The target was the BLUF domain of photoactivated adenylate cyclase subunit alpha from Euglena gracilis.

Target sequence: LITLTYISQAAHPMSRLDLASIQRIAFARNESSNITGSLLYVSGLFVQTLEGPKGAVVSLYLKIRQDKRHKDVVAVFMAPIDERVYGSPLDMT

Starting antibody Fv, numbered sequentially along each chain: VH: QVQLQQSGPRLVRPSQTLSLTCAISGDSISSGLHSWSWIRQSPSRGLEWLGRTYHDGKWGNDYAVSVKSRITVNPDTSRNQFTLQLNSVTPEDTALYYCARNPKGEDPDIFGYFDYWGQGTLVTVSS VL: QSALTQPASVSGSPGQSITISCTGTSSNVIFGLDFNWYQQHPDKAPKVLLYEDSNRPSGVSSRFSGSKSGNTASLTISGLQAEDQADYHCSSLDLQRGEVFGGGTKLTVL

In silico complex, binder last:
């Protein structure tokens, strides 16, 4: 298991509908890949933490970097973990 | 037995596009099981991964930051091959170019190791 | 200016054991990732020796072994033979740069 946190800049201001769509799609994707985590959107920035198997988390992160809804994606922390902090595929705030 | 056979021009002029092809035998690119990479080697920079194509419901790409603005890697499932295009080349792009397979292990892994390599194509960029 | 640092050369005599090191940059972003090792004879493509730090593909001699401590991977070749004379490359994933290789190590068997 690993944890990975990244920060990115939203490509445009996100509406409530935009965030609901992101939440629904990301939840399903994370659940199918045995990934748990969180997504924070504040002041035009995304902060996301992903927890799960190393291959799945890194593969998902590389795909997330290609997503057009944000830019300037930077991984700021990655480490092995013994147990998960988040109880669901996506805790959104 | 998996084999990767490369083809393409060995001399390219500056500002033009470098194009190479990697034909696959003993495996099927259309299975979507593995990812497929281009790597180059030069005396000054050693081995340098350029990019890959992969399938996870649709075809996608992952490119090295150093070439991201100039590179395209495409699958050709009908011919069981994949291609490299590198635009706006300069003499610094002179290198021995390899194609290689990234096998998928038990973990979903598009960034693992390279188990099969093509024979190499020395491409010279010169006037 | 590789993200992975290897010694430029090492040497040994037939029958000896040698170790080649590969050290990643001191970045927290690199530490969770696996190292791979390749052998490259002159005028040949690289051939994978080890993946995921210590795993040998089928057909690779048990004389080749690997380990990792922190951000430093090690390739050990035991029972050195003349055909082991080659270049050896390590690789890993850099989350910013993509797949990265070390500068390579030339092994000479004396």
């Amino acid at each position: 298991l690993i944890t990975l946190t990244y920060i990115s800049q939203a490509a445009h201001p996100m509406s409530r509908l935009d965030l609901a769509s992101i939440q629904r799609i990301a939840f399903a994707r994370n659940e199918s890949s045995n990934i748990t985590g969180s997504l924070l959107y504040v002041s035009g920035l995304f902060v996301q933490t992903l927890e799960g198997p190393k291959g799945a988390v890194v593969s998902l992160y590389l795909k997330i970097r290609q997503d057009k809804r944000h830019k300037d994606v930077v991984a700021v922390f990655m480490a092995p973990i013994d147990e998960r902090v988040y109880g669901s595929p996506l805790d959104m705030t | 037995q998996v084999q990767l056979q490369q083809s393409g021009p060995r001399l390219v002029r500056p500002s033009q596009t470098l194009s190479l092809t990697c034909a696959i035998s003993g495996d099927s690119i259309s299975s979507g099981l593995h990812s497929w990479s281009w790597i180059r080697q030069s005396p000054s920079r050693g081995l340098e991964w350029l990019g890959r194509t992969y399938h996870d419901g649709k075809w996608g790409n992952d490119y090295a930051v150093s070439v991201k603005s100039r590179i395209t890697v495409n699958p050709d499932t009908s011919r069981n091959q994949f291609t490299l295009q590198l635009n706006s080349v300069t003499p610094e792009d002179t290198a021995l170019y390899y194609c290689a397979r990234n096998p998928k292990g038990e973990d979903p892994d598009i960034f693992g190791y390279f188990d099969y390599w093509g024979q190499g194509t020395l491409v010279t960029v010169s006037s | 200016q590789s993200a992975l640092t290897q010694p430029a050369s090492v040497s040994g005599s037939p029958g000896q054991s040698i170790t080649i090191s590969c050290t990643g940059t001191s970045s927290n972003v690199i530490f969770g990732l696996d190292f791979n090792w390749y052998q490259q004879h002159p005028d040949k493509a690289p051939k994978v020796l080890l993946y995921e730090d210590s795993n040998r593909p089928s057909g690779v001699s048990s004389r080749f072994s690997g380990s990792k401590s922190g951000n430093t991977a090690s390739l050990t070749i035991s029972g050195l033979q003349a055909e082991d004379q080659a270049d050896y490359h390590c690789s890993s994933l850099d989350l910013q740069r993509g797949e990265v290789f070390g500068g390579g190590t030339k092994l000479t068997v004396l």

All structures were computed, so every effect on binding is a prediction rather than a measurement.

## Round 1

Leucine in place of heavy-chain Ile110 (CDR-H3), with glutamine in place of light-chain Leu33 (CDR-L1), was predicted to be damaging. Ile110 had made no stable contact, whereas Leu33 had rested against target Met78. Losing that hydrophobic pairing may have mattered, but the variant could not be placed reliably on the target. The starting design remained the parent.

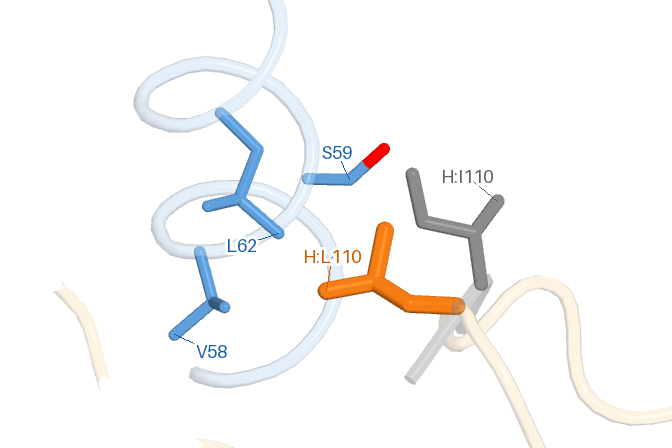
Leucine (orange) in place of heavy-chain Ile110 (gray), with target Val58, Ser59 and Leu62 (blue). Each close-up shows one of several predicted models, with close polar atoms joined by dashes; some don't hold up in repeat predictions, and the text doesn't count them.

## Round 2

Tryptophan in place of heavy-chain Gly60 (CDR-H2) and serine in place of light-chain Ile30 (CDR-L1) were together predicted to be strongly advantageous. Where glycine had offered no contact, tryptophan lay against the target's helical residues Lys63 and Gln66. The heavy-chain Asn61 backbone gained a hydrogen bond to target Gln66, while that of light-chain Leu95 lost its bond to target Arg65. Neither residue at position 30 engaged the target, suggesting tryptophan as the cause without proving it. Both changes were carried forward.

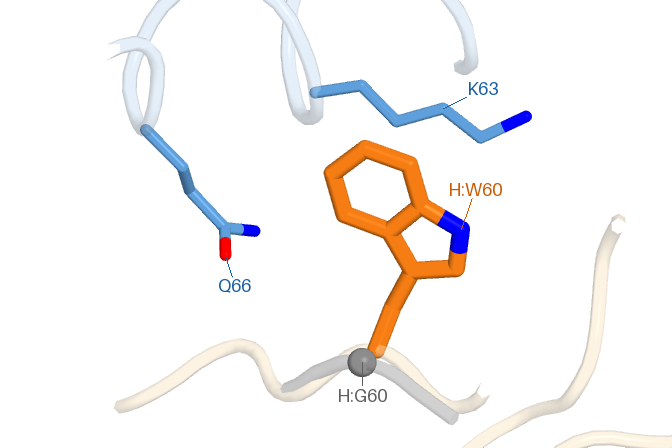
Tryptophan in place of heavy-chain Gly60, with target Lys63 and Gln66.

## Round 3

In the heavy chain, glutamine in place of Asp56 (CDR-H2) with histidine in place of Ile110 was predicted to be severely damaging. Glutamine hydrogen-bonded to target Ser59 and Lys63 but, being neutral, could not keep the salt bridge to Lys63. Histidine lost the contacts that Ile110 made in this parent with target Ser59 and Leu62. Either loss could have been responsible, and the pair was discarded.

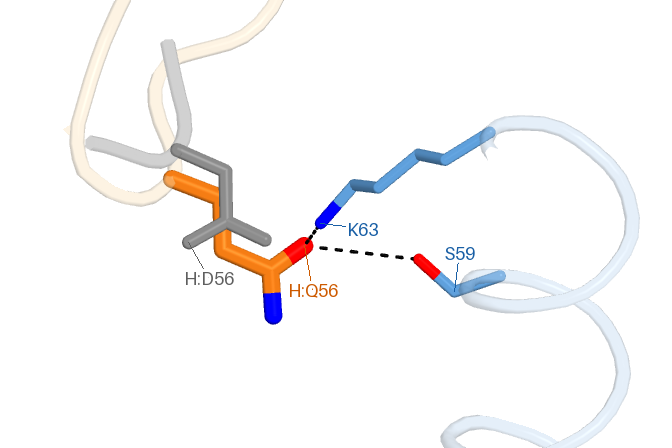
Glutamine in place of heavy-chain Asp56, with target Ser59 and Lys63.

## Round 4

Aspartate in place of both heavy-chain Trp60 and light-chain Asn28 (CDR-L1) was predicted to be damaging and was not kept. Asp60 did not reproduce the ring's packing against target Lys63 and Gln66, and heavy-chain Asn61 lost its bond to the latter. Position 28 had no stable contact before or after, making removal of the ring the likelier cause.

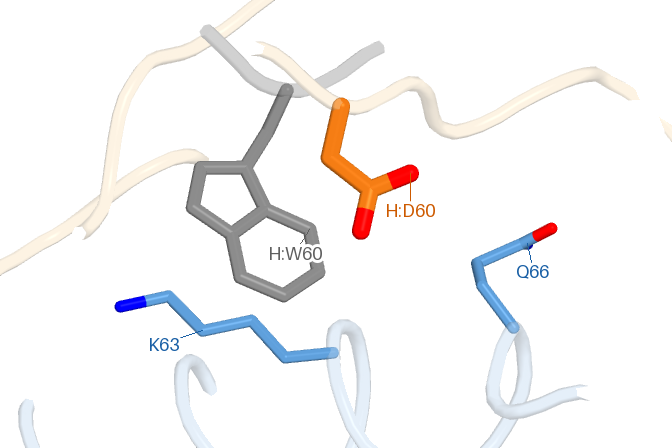
Aspartate in place of heavy-chain Trp60, with target Lys63 and Gln66.

## Round 5

Glutamine in place of light-chain Phe31 (CDR-L1) was predicted to be tolerated, with no net gain. Phenylalanine had covered target Ala75, Phe77 and Met78, whereas glutamine only grazed Met78 through Pro80. Heavy-chain Tyr54 also left target Lys63. In possible compensation, the backbones of light-chain Asn28, Gly32 and Leu95 gained hydrogen bonds to target Met78, Lys54 and Arg65, respectively. The parent was retained.

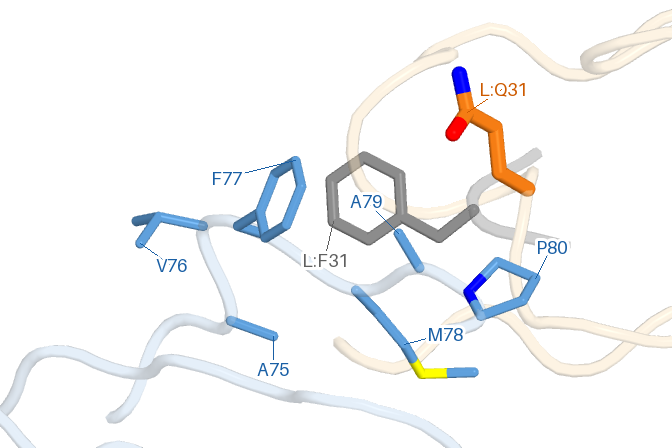
Glutamine in place of light-chain Phe31, with target Ala75 through Pro80.

## Round 6

Glutamine in place of light-chain Phe31, now with asparagine in place of light-chain Gln96 (CDR-L3), was predicted to be highly advantageous. Gln96 had merely brushed target Arg65, Val73 and Val74. The shorter asparagine settled against target Val74 and Ala75 and hydrogen-bonded to Tyr61 and the Ala75 backbone, while light-chain Leu95 reached target Leu4. Since Gln31 alone had been neutral, the gain probably came from Asn96, at least in this combination. The variant became the parent.

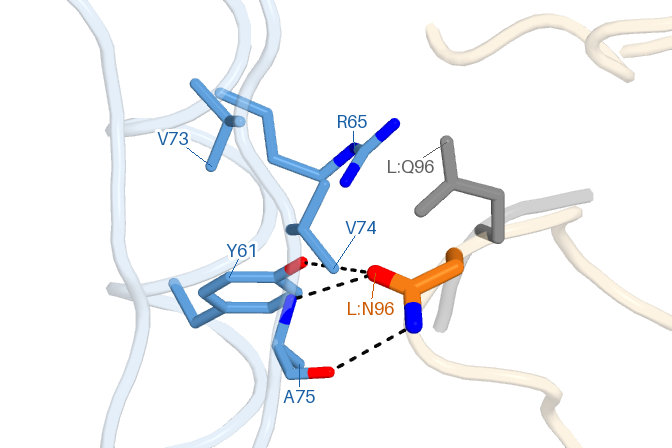
Asparagine in place of light-chain Gln96, with target Tyr61, Arg65 and Val73 through Ala75.

## Round 7

Valine in place of light-chain Phe35 (CDR-L1) was predicted to be damaging and was dropped. Neither residue engaged the target directly. Although contacts appeared elsewhere, light-chain Asn28 lost its backbone bond to target Met78, and light-chain Val29 left target Val76. The aromatic ring may therefore have supported the loop's shape.

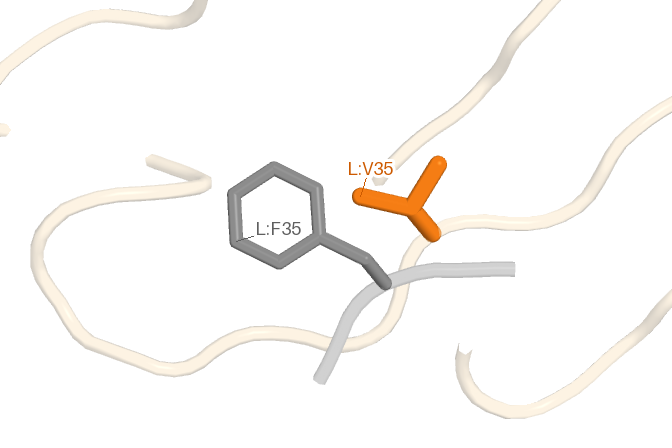
Valine in place of light-chain Phe35, with no target residue near enough to show.

## Round 8

Phenylalanine in place of light-chain Asn28 was predicted to be tolerated. The backbone bond to target Met78 gave way to packing along the strand from Ala75 to Met78, while light-chain Val29 lost contact with target Val76 and Phe77. Gains and losses apparently cancelled, and the parent stood.

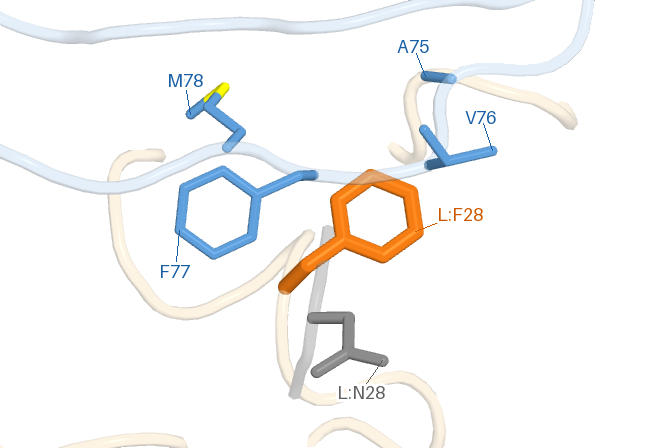
Phenylalanine in place of light-chain Asn28, with target Ala75 through Met78.

## Round 9

In the light chain, glutamate in place of Gln31 with methionine in place of Leu33 was predicted to be tolerated but was not adopted. Glutamate skimmed target Met78 through Pro80 as glutamine had. Methionine touched target Met78 more lightly than leucine, a loss perhaps offset by heavy-chain Pro108 and Ile110 meeting target Lys54.

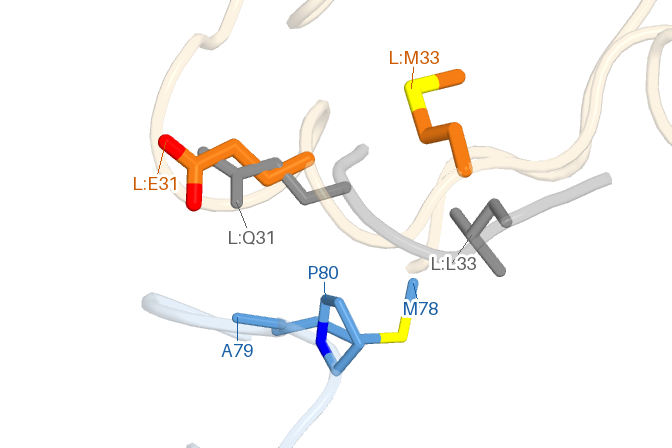
Glutamate in place of light-chain Gln31 and methionine in place of light-chain Leu33, with target Met78 through Pro80.

## Round 10

Serine in place of heavy-chain Gly112 (CDR-H3) was predicted to be slightly advantageous and was carried forward. Neither residue made a lasting target contact. However, heavy-chain Asp107 gained a hydrogen bond to the target Gly55 backbone, and heavy-chain Ile110 settled against target Gly55 and Val58 as heavy-chain Phe111 left Val58. Serine, being less flexible than glycine, may have favored this loop arrangement.

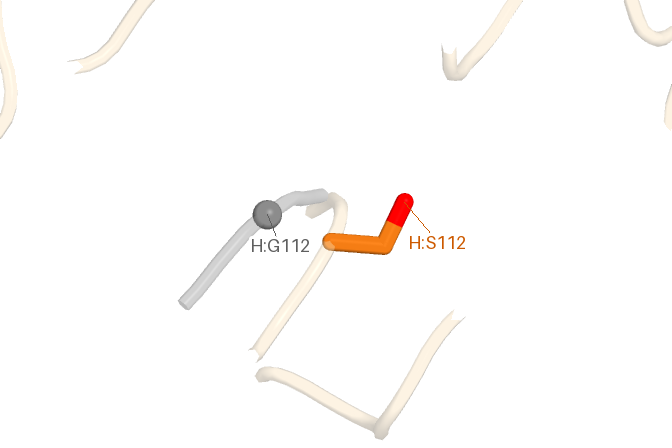
Serine in place of heavy-chain Gly112, with no target residue near enough to show.

## Round 11

Asparagine in place of heavy-chain Asp109 (CDR-H3) was predicted to be tolerated, leaving the parent unchanged. Contact with target Gly55 persisted, while that with Ala56 lapsed. The aspartate had formed no salt bridge with the target, which may explain why its charge was dispensable.

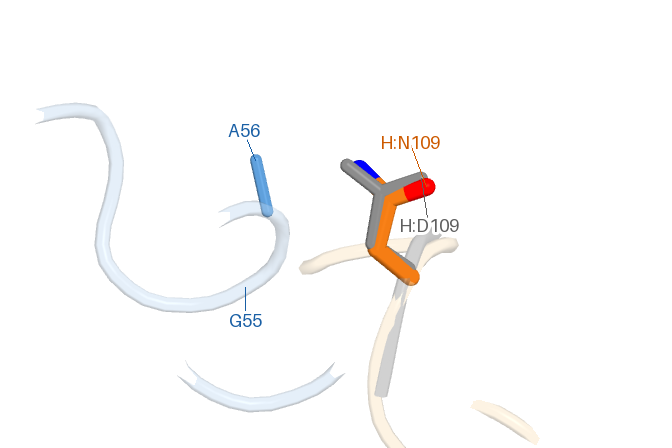
Asparagine in place of heavy-chain Asp109, with target Gly55 and Ala56.

## Round 12

On its own, aspartate in place of light-chain Asn28 was predicted to be tolerated, without benefit, and was not kept. Light-chain Val29 slipped off target Phe77, but the bond from position 28 to target Met78 survived, presumably because it used only backbone atoms.

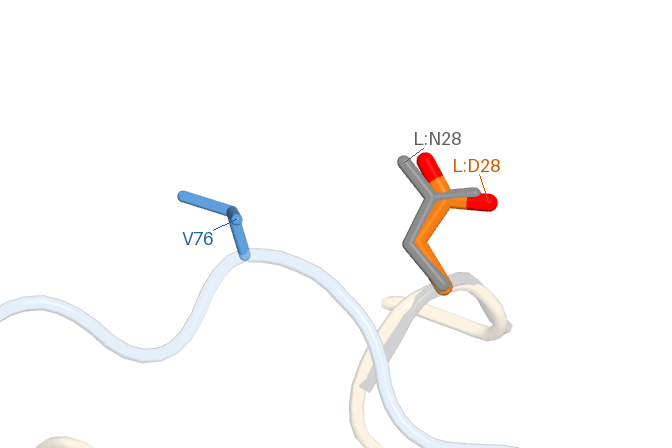
Aspartate in place of light-chain Asn28, with target Val76.

## Round 13

Asparagine in place of heavy-chain Trp60 was predicted to be damaging. Packing against target Lys63 and Gln66 disappeared, as did hydrogen bonds from heavy-chain Asn61 and Asp62 to target Gln66. New bonds between light-chain Asn96 and target Arg65 evidently did not compensate. This single change isolated the value of tryptophan, whose broad ring probably both covered the helix and positioned its own neighbors. Trp60 stayed.

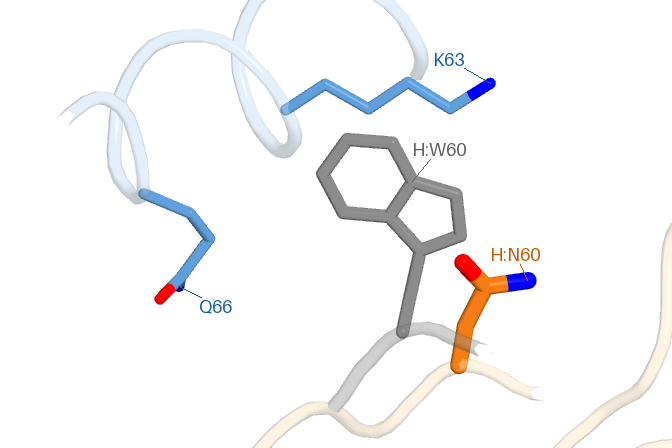
Asparagine in place of heavy-chain Trp60, with target Lys63 and Gln66.

## Round 14

Aspartate in place of heavy-chain Trp60, combined with lysine in place of heavy-chain Asp109, was predicted to be severely damaging and was rejected. The ring's contacts and the bond from heavy-chain Asn61 to target Gln66 again vanished. Lysine preserved contact with target Gly55 and Ala56, so the contacts did not show whether its reversed charge added to the harm.

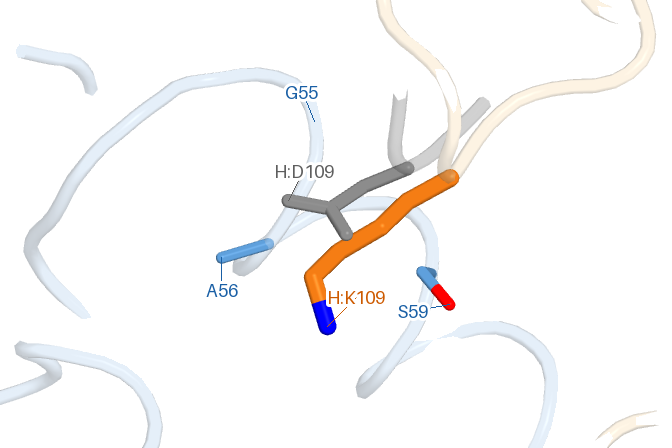
Lysine in place of heavy-chain Asp109, with target Gly55, Ala56 and Ser59.

## Round 15

A light chain with aspartate in place of Asn28 and phenylalanine in place of Gln31 was predicted to be tolerated. Asp28 kept the backbone bond to target Met78, and phenylalanine rested on target Pro80, which glutamine had only grazed. This further suggested that Gln31 was not essential to the gain in round 6. Neither change was adopted.

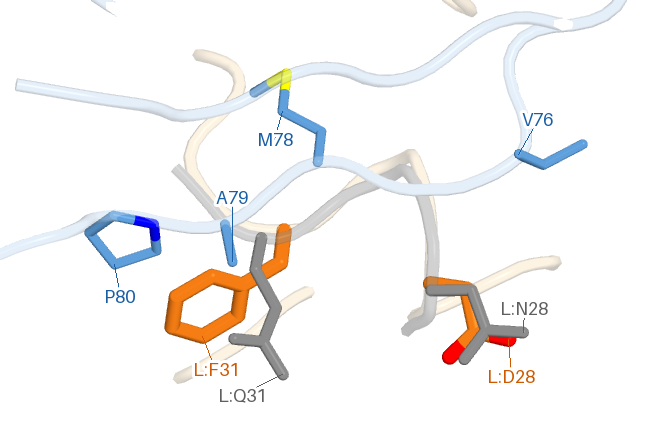
Aspartate in place of light-chain Asn28 and phenylalanine in place of light-chain Gln31, with target Val76 and Met78 through Pro80.

## Round 16

Valine in place of light-chain Gln31 was predicted to be damaging, and the parent was kept. Both residues only brushed target Met78 through Pro80, so local contacts did not explain the result. Farther away, heavy-chain Asp107 and Ile110 lost their hold on target Gly55. Unlike glutamine, glutamate and phenylalanine, valine branches next to the backbone, which might have altered the loop and shifted the pose.

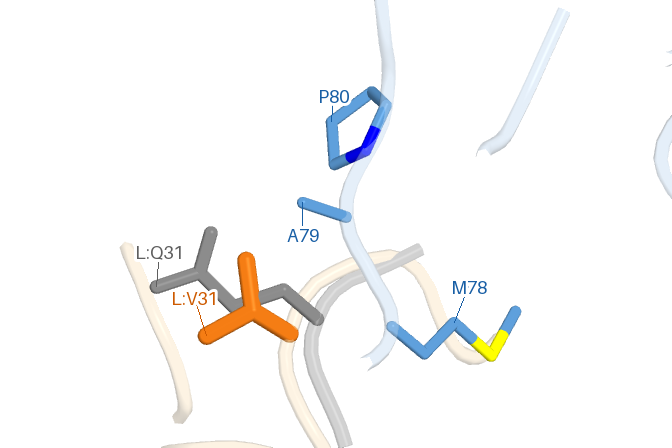
Valine in place of light-chain Gln31, with target Met78 through Pro80.

## Round 17

Glutamine in place of both heavy-chain Lys58 (CDR-H2) and light-chain Gly32 (CDR-L1) was predicted to be damaging and was discarded. Position 58 had no stable contact in either form. Gln32 lost glycine's backbone bond to target Lys54 and scarcely reached target Met78, whose bond to light-chain Asn28 also broke. The loop may have needed glycine's flexibility, although the changes were not tested separately.

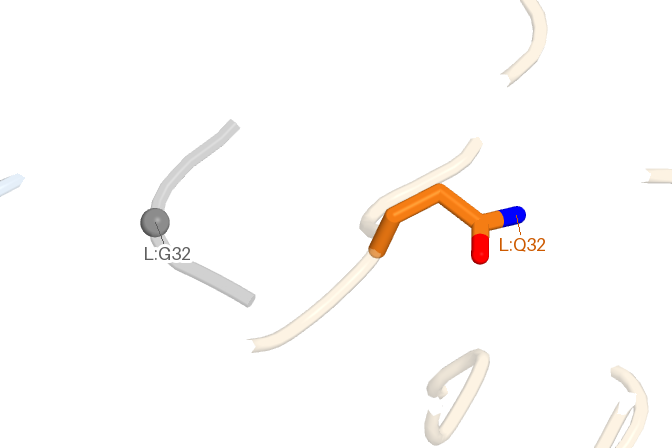
Glutamine in place of light-chain Gly32, with the parent overlaid on the new pose and no target residue near enough to show.

## Final design and target preferences

The best design came from round 10 and was predicted to be far better than the start. It carried heavy-chain Trp60 and Ser112 and light-chain Ser30, Gln31 and Asn96, and its interface was modeled with confidence.

Final sequence: VH: QVQLQQSGPRLVRPSQTLSLTCAISGDSISSGLHSWSWIRQSPSRGLEWLGRTYHDGKWWNDYAVSVKSRITVNPDTSRNQFTLQLNSVTPEDTALYYCARNPKGEDPDIFSYFDYWGQGTLVTVSS VL: QSALTQPASVSGSPGQSITISCTGTSSNVSQGLDFNWYQQHPDKAPKVLLYEDSNRPSGVSSRFSGSKSGNTASLTISGLQAEDQADYHCSSLDLNRGEVFGGGTKLTVL

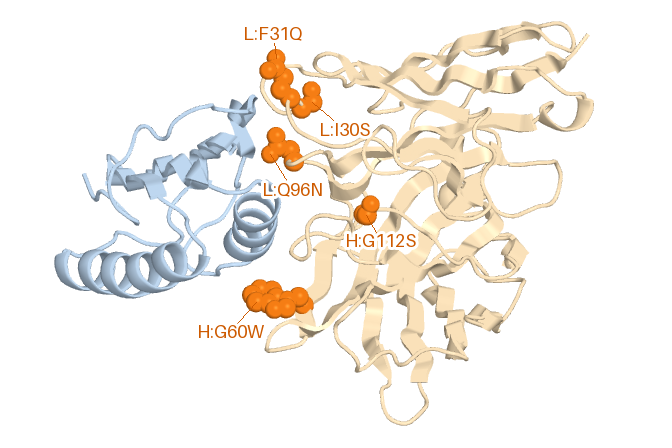
The final complex, with the target pale blue, the binder pale orange and side chains that differ from the start as orange spheres.

Against the target helix, the predictions favored a large aromatic side chain, tryptophan, at heavy-chain position 60. Toward the strand, they favored a short amide, asparagine, at light-chain position 96. Acidic heavy-chain Asp56 and light-chain Asp34 paired with target Lys63 and Lys54, respectively, while heavy-chain Ile110 and light-chain Val29, Leu33 and Leu95 supplied hydrophobic packing, although none of these was tested alone. Heavy-chain Ser112 added a small, apparently indirect benefit.

Light-chain positions 28 and 31 accepted polar, acidic or aromatic residues, but extra packing there brought no net gain. The predictions argued against small polar residues at heavy-chain position 60 and valine at light-chain positions 31 and 35. Less certainly, because the evidence came from paired changes, they also disfavored replacing heavy-chain Asp56, heavy-chain Ile110 or light-chain Gly32.